Student: How does a binder grip a site where a tryptophan and several prolines lie among small polar side chains? The rings call for nonpolar cover, while hydroxyls and amides are costly to bury without partners. The target is a proteinase inhibitor I42 chagasin domain-containing protein from Mycobacteriaceae.

Target sequence: MNRRMLIAVIATALVLPGCSHTGPPPRQTVTVAVSYDDLLTHKTVTRQASLRVGDALTVSLGANPSTGYQWDSQAQISNGAVLTQTGHRTVAPDDGRPGASGSQEWTFEAMAPGTAAITTSYGQPWPGGQKQAWTFTAQVTVG

Starting minibinder: GEELKKFVKEKVEEIMEKLKDKENYRWAFFFNPEKLVFYFFLQYEEKEYQLYVVAESEEEFRKKFKEVMEKLEEIIEEILQ

Co-folded model of the target and the binder:
């Protein structure tokens, strides 16, 4: 009489591998860009962007410092609890020619759900220079 | 006039020639001889420099421009060290 004993399989807690997929979604970088030529034509520009918390936003605006103009490097943000500026830099034109237009880049991080407006203005930075010749606004929603 | 524009251009270019063998820099200037406004921009690596002259007469412009060009030379010397 062969009796087979049923071995009770104790469910061992399976430790998940190091590549778990339960973490937050991957961070994304959203880019909003307005060319120098478009800004010559459309001197007041508004854009919209949708982010999730933890996403980055890059704003790239055409600029030509040989004209005596630049964008304000510190953007105004209507709600700093929602969105914060993390950087700014000036970018050379691709062809490298003197006097050619390049761009300025700002980077931002989405900190919390909500809405925020980013504003910056293009002007001559010396006393008595023209201010706010061009304006840019990004209306940002963080989900 | 044209003489002042040439003077400004030549002086700025003379000073900036000292950086010709450097990398990761960009510069530009703006000059309006009618308004006597000069503006200069330099980016070297991650540092940005801006200089300007605003004047009400050519005599005042030339004096302030000389002072600003001396400041630019100091900036260039610091970069070259």
């Amino acid at each position: 009489m062969n009796r087979r004993m049923l071995i009770a399989v104790i469910a061992t807690a399976l430790v998940l591998p190091g590549c778990s997929h339960t973490g937050p979604p991957p961070r994304q970088t959203v880019t909003v860009a307005v060319s120098y030529d478009d800004l010559l034509t459309h001197k007041t520009v508004t854009r919209q962007a949708s982010l999730r918390v933890g996403d980055a936003l890059t704003v790239s605006l055409g600029a030509n410092p040989s004209t005596g103009y630049q964008w304000d490097s510190q953007a105004q943000i209507s709600n700093g609890a929602v969105l914060t500026q993390t950087g700014h830099r000036t970018v050379a034109p691709d062809d490298g020619r003197p006097g050619a237009s390049g761009s300025q880049e700002w980077t931002f991080e989405a900190m919390a759900p909500g809405t925020a407006a980013i504003t910056t203005s293009y002007g001559q930075p010396w006393p008595g220079g023209q201010k706010q010749a061009w304006t840019f606004t990004a209306q940002v929603t963080v989900g | 006039g044209e003489e002042l524009k040439k003077f400004v251009k030549e002086k700025v270019e003379e000073i900036m020639e000292k950086l010709k063998d450097k990398e990761n820099y960009r510069w530009a200037f703006f000059f309006n001889p009618e308004k006597l406004v000069f503006y200069f921009f330099l980016q070297y690596e991650e540092k940005e420099y801006q200089l300007y002259v605003v004047a009400e007469s050519e005599e005042e412009f030339r004096k302030k421009f000389k002072e600003v060009m001396e400041k630019l030379e100091e900036i260039i010397e610091e970069i070259l060290q």

Tutor: The binder meets it with three strands. Its Phe30, Val37, Tyr39, Tyr52 and Val54 surround Trp126 in a target loop, while its Arg26, Phe41 and Gln43 lie against Thr90 on a target strand. All structures and binding effects here are computed, not measured in a laboratory.

Student: What does Y52F do on the binder's third strand?

Tutor: It scores about level with the parent sequence, our best design so far, and is not kept. Either ring rests against target Trp126 and Pro127, so the hydroxyl seems dispensable in this setting.

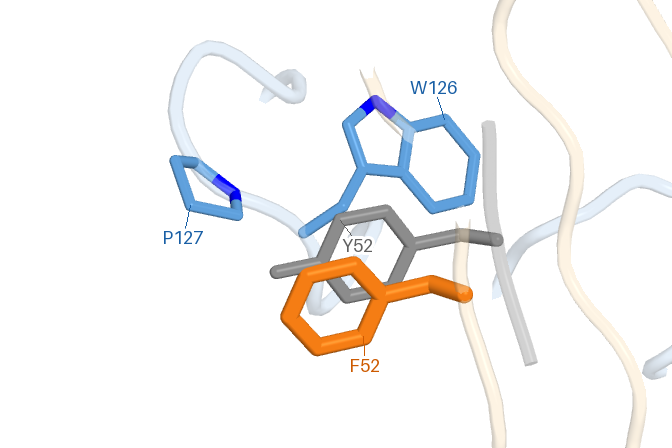
Y52F beside target Trp126 and Pro127, with the old side chain gray, the new one orange and target residues blue. Each close-up shows one of several predicted models, with close polar atoms joined by dashes; the text follows the consensus of the predictions, so the two can differ.

Student: And Y39I, on the second strand?

Tutor: That mutant is predicted to bind worse. Binder Tyr39 hydrogen-bonds to target Gln70 and touches Pro125 and Trp126. Isoleucine lacks both ring and hydroxyl, which may explain the loss, though the mutant cannot be placed reliably.

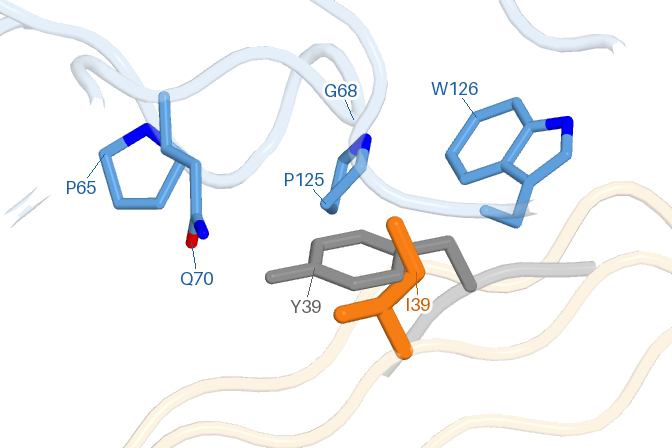
Y39I with target Gln70, Pro125 and Trp126.

Student: What about V54R, on the third strand?

Tutor: It is predicted to destabilize the complex greatly. Binder Val54 offers target Trp126 a compact nonpolar surface. No dependable arrangement emerges with arginine, whose length or charge may be hard to accommodate.

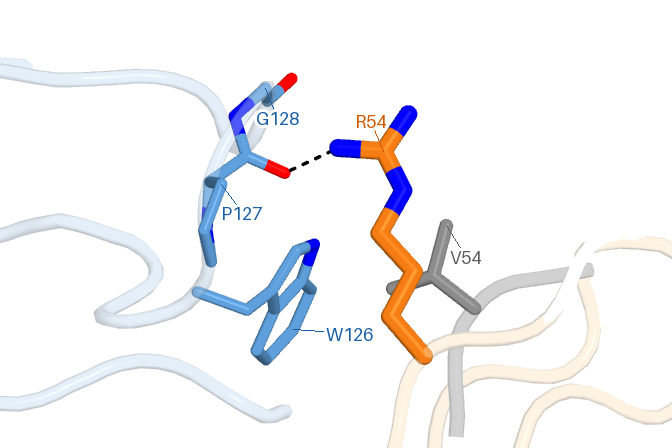
V54R near target Trp126, Pro127 and Gly128.

Student: How does F30Y/V37G fare, across the first two strands?

Tutor: It scores far below the parent sequence. Both original residues touch target Trp126, and the new contacts are uncertain. Glycine removes a side chain and tends to loosen strands, but the pair does not tell us which mutation is responsible.

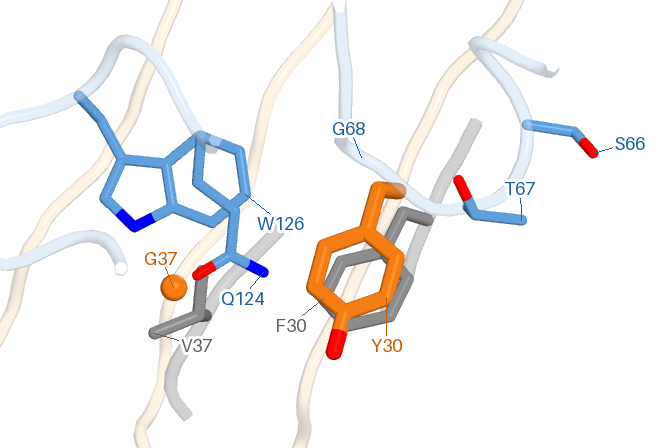
F30Y/V37G with target Thr67, Gly68 and Trp126.

Student: Suppose the second strand carries V37S/Q43R.

Tutor: That is expected to reduce affinity sharply. Serine puts a hydroxyl where valine meets target Trp126, and arginine adds charge where glutamine meets target Thr90. Either could hurt, and the binding geometry is left unresolved.

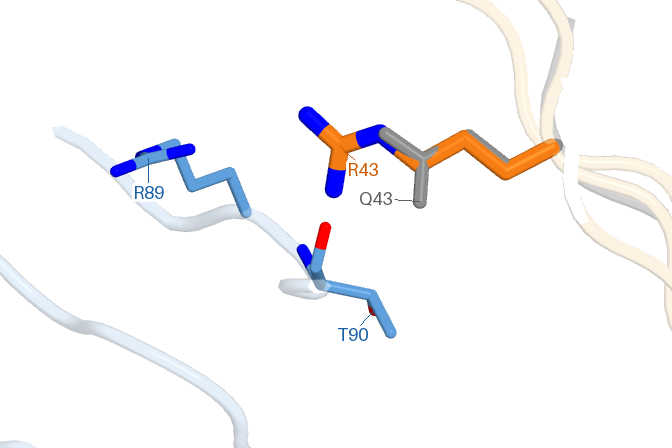
Q43R near target Arg89 and Thr90, with the mutant laid onto the parent's pose.

Student: What happens when E48R reverses a charge on the third strand?

Tutor: Predicted binding is essentially unchanged. The glutamate only grazes target His88, Arg89 and Thr90, whereas arginine hydrogen-bonds to Gln70 and Thr90. Binder Ala28 also loses contact with target Ser66. New hydrogen bonds need not bring a net gain, perhaps because they replace bonds to water.

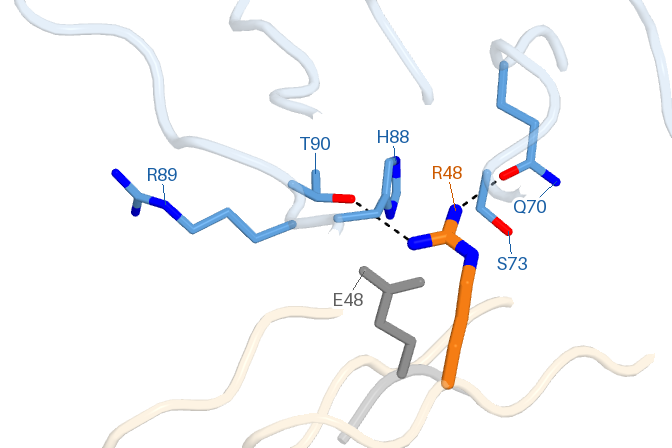
E48R among target Gln70, His88, Arg89 and Thr90.

Student: And F30L/E48D?

Tutor: This mutant scores about the same as the parent sequence. Binder Phe30 touches target Thr67, Gly68 and Trp126, but leucine reaches only Thr67, and binder Ala28 loses target Pro65. Meanwhile, the aspartate sits against target Thr90 and hydrogen-bonds to it. The gains and losses may cancel.

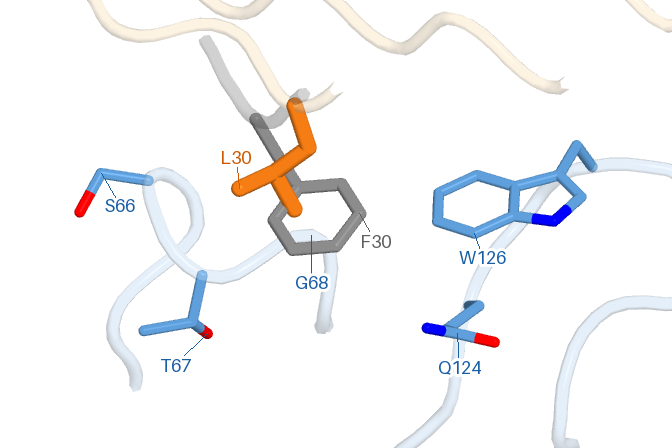
F30L with target Thr67, Gly68 and Trp126.

Student: What comes of Q50S/V54W, both on the third strand?

Tutor: The pair is predicted to impair binding severely. Binder Gln50 hydrogen-bonds to target Gln70, which serine may not reach, and the new tryptophan may crowd target Trp126. Without a trustworthy structure, both ideas remain guesses.

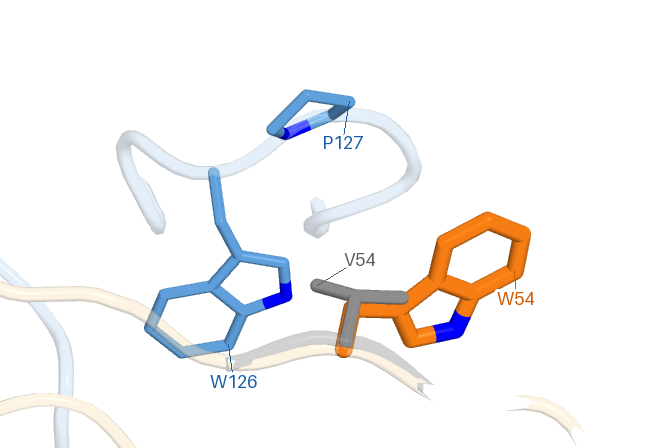
V54W near target Trp126 and Pro127, with the mutant superimposed on the parent's pose.

Student: How about V54F?

Tutor: It is predicted to bind far worse, with no clear placement on the target. Phenylalanine is nonpolar like valine, so hydrophobicity alone seems insufficient beside target Trp126. Size or shape probably matters too.

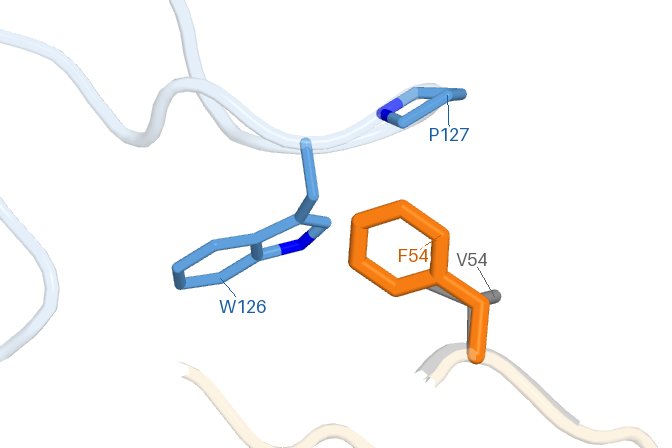
V54F overlaid on the parent's pose beside target Trp126 and Pro127.

Student: What does V37I change?

Tutor: Expected affinity hardly moves. Isoleucine keeps valine's contact with target Trp126 and shares its strand-friendly branching. The extra carbon appears to fit without adding anything useful.

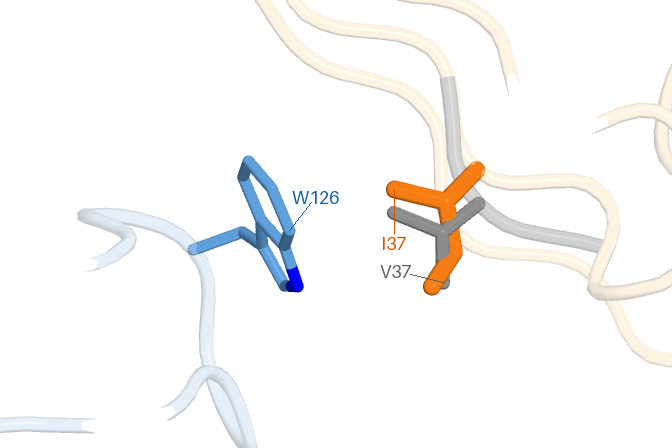
V37I beside target Trp126.

Student: And F30Q/Y52E?

Tutor: Together they are predicted to destabilize the complex greatly. Two binder rings that flank target Trp126 become flexible polar groups, plausibly stripping away its nonpolar cover. Their new positions are uncertain, and their effects cannot be separated.

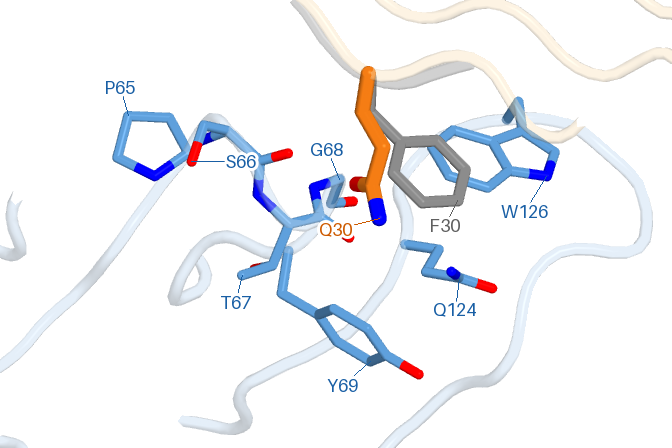
F30Q near target Thr67, Gly68 and Trp126, with the mutant laid onto the parent's pose.

Student: What does V54W do alone?

Tutor: It scores far below the parent sequence and gives no reliable binding geometry, so it suffices for a large loss without Q50S. Arginine, phenylalanine and tryptophan are all larger than valine, suggesting that binder position 54 has little room beside target Trp126.

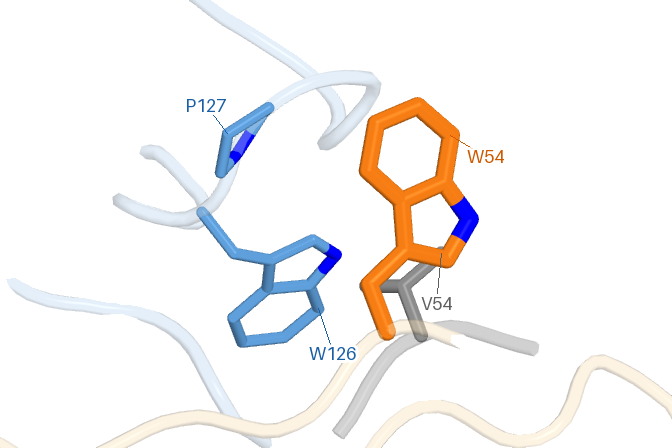
V54W with target Trp126 and Pro127.

Student: How does F30Y/Y39W compare?

Tutor: It is predicted to improve binding and replaces the starting design as the parent sequence. Binder Tyr30 keeps the contacts with target Thr67, Gly68 and Trp126. Binder Trp39 gives up tyrosine's hydrogen bond to target Gln70 but lies against that residue, retains Pro125 and Trp126, and adds Pro65 and Gly68. Binder Ala28 loses target Ser66.

The broader ring may help by bridging neighboring stretches of the target, though neither mutation is isolated. Since Tyr30 is acceptable here, glycine becomes the likelier culprit in F30Y/V37G.

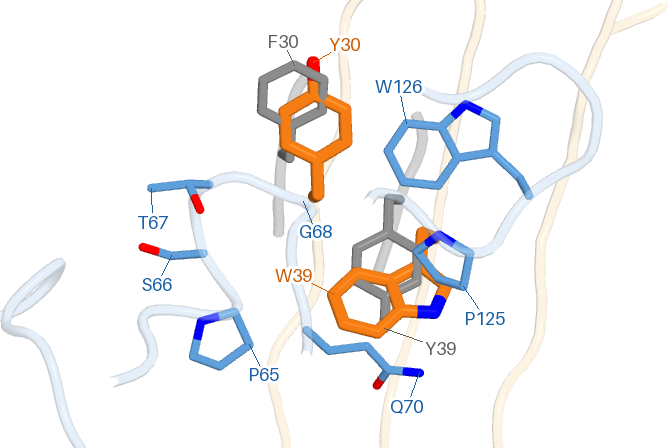
F30Y/Y39W with target Pro65, Gly68, Gln70, Pro125 and Trp126.

Student: On that parent sequence, what does Q50N do?

Tutor: It is expected to enhance affinity and is carried forward. The shorter amide loses its hydrogen bond to target Gln70 and now only brushes it, while binder Trp39 gains contact with target Tyr69. Shortening this side chain may let the nearby tryptophan settle more closely.

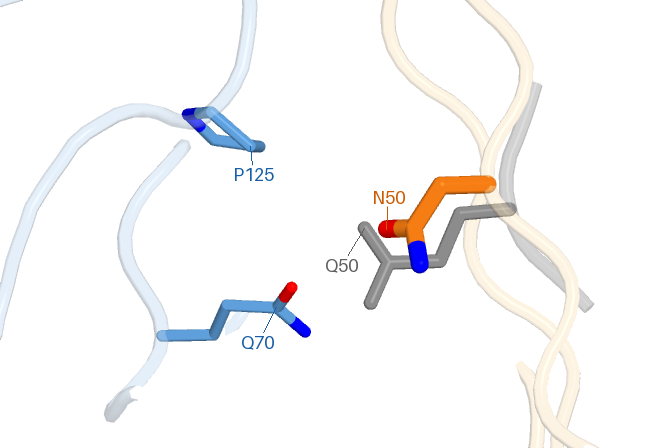
Q50N near target Gln70 and Pro125.

Student: What about Y52F in this background?

Tutor: Now it is predicted to bind far worse, so tyrosine stays. The ring's contacts shift from target Trp126 and Pro127 to Pro125 and Trp126, which does not readily explain so large a loss. The same mutation is neutral in the starting design, so its effect evidently depends on the surrounding residues.

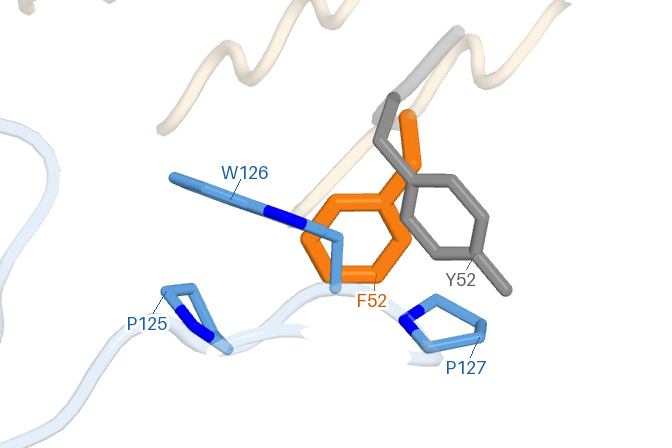
Y52F with target Pro125, Trp126 and Pro127.

Student: And R26I, on the first strand?

Tutor: This mutant scores above the parent sequence and is kept. Arginine lies against target Thr90 and Ala92, whereas isoleucine meets Val91 and Ala92, a nonpolar pair that plausibly suits it better. Binder Gln43 also trades a hydrogen bond to target Thr90 for packing against it.

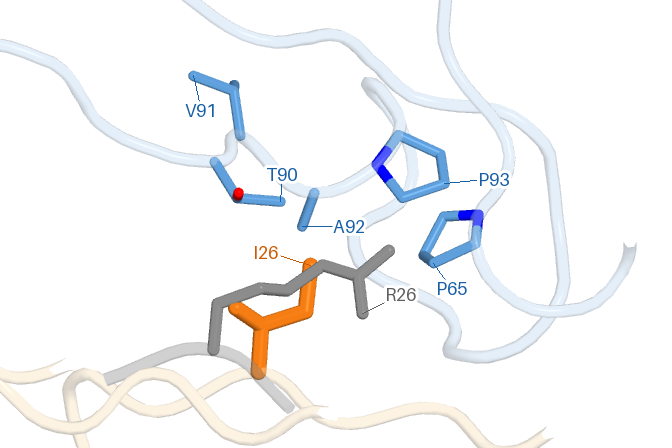
R26I beside target Thr90, Val91 and Ala92.

Student: Which design is best overall?

Tutor: The one carrying R26I/F30Y/Y39W/Q50N, which is predicted to bind far better than the start, with a well-defined modelled interface.

Final sequence: GEELKKFVKEKVEEIMEKLKDKENYIWAFYFNPEKLVFWFFLQYEEKEYNLYVVAESEEEFRKKFKEVMEKLEEIIEEILQ

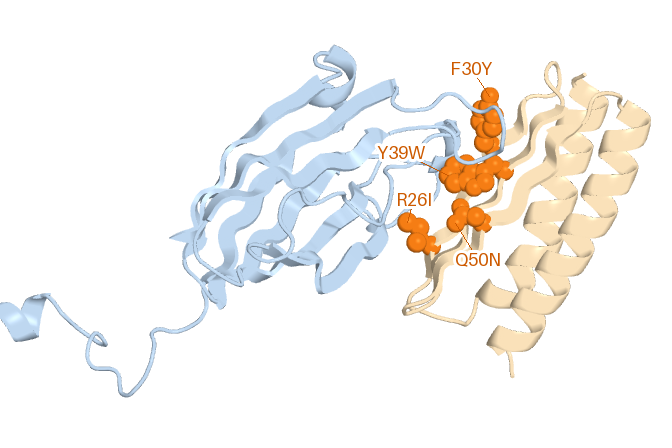
The whole final complex, with the target pale blue, the binder pale orange and side chains that differ from the start as orange spheres.

Student: So what does this target want from a binder?

Tutor: The predictions favor a fitted enclosure for target Trp126, with aromatic rings at binder positions 30, 39 and 52 and compact, branched nonpolar residues at 37 and 54. In the binder, that means Tyr30 paired with Trp39, tyrosine at 52, valine or isoleucine at 37, and valine at 54, with the short Asn50 nearby.

Along the target strand, they favor binder Ile26 against Val91 and Ala92. Binder Phe41 and Gln43 cover target Thr90, with Gln43 hydrogen-bonding to its backbone in the final model, and binder Glu48 hydrogen-bonds to target His88.

They disfavor bulk at binder position 54, isoleucine at 39, and combinations that put glycine or strongly polar residues around target Trp126. They also argue against removing the hydroxyl of binder Tyr52 once Tyr30, Trp39 and Asn50 are in place.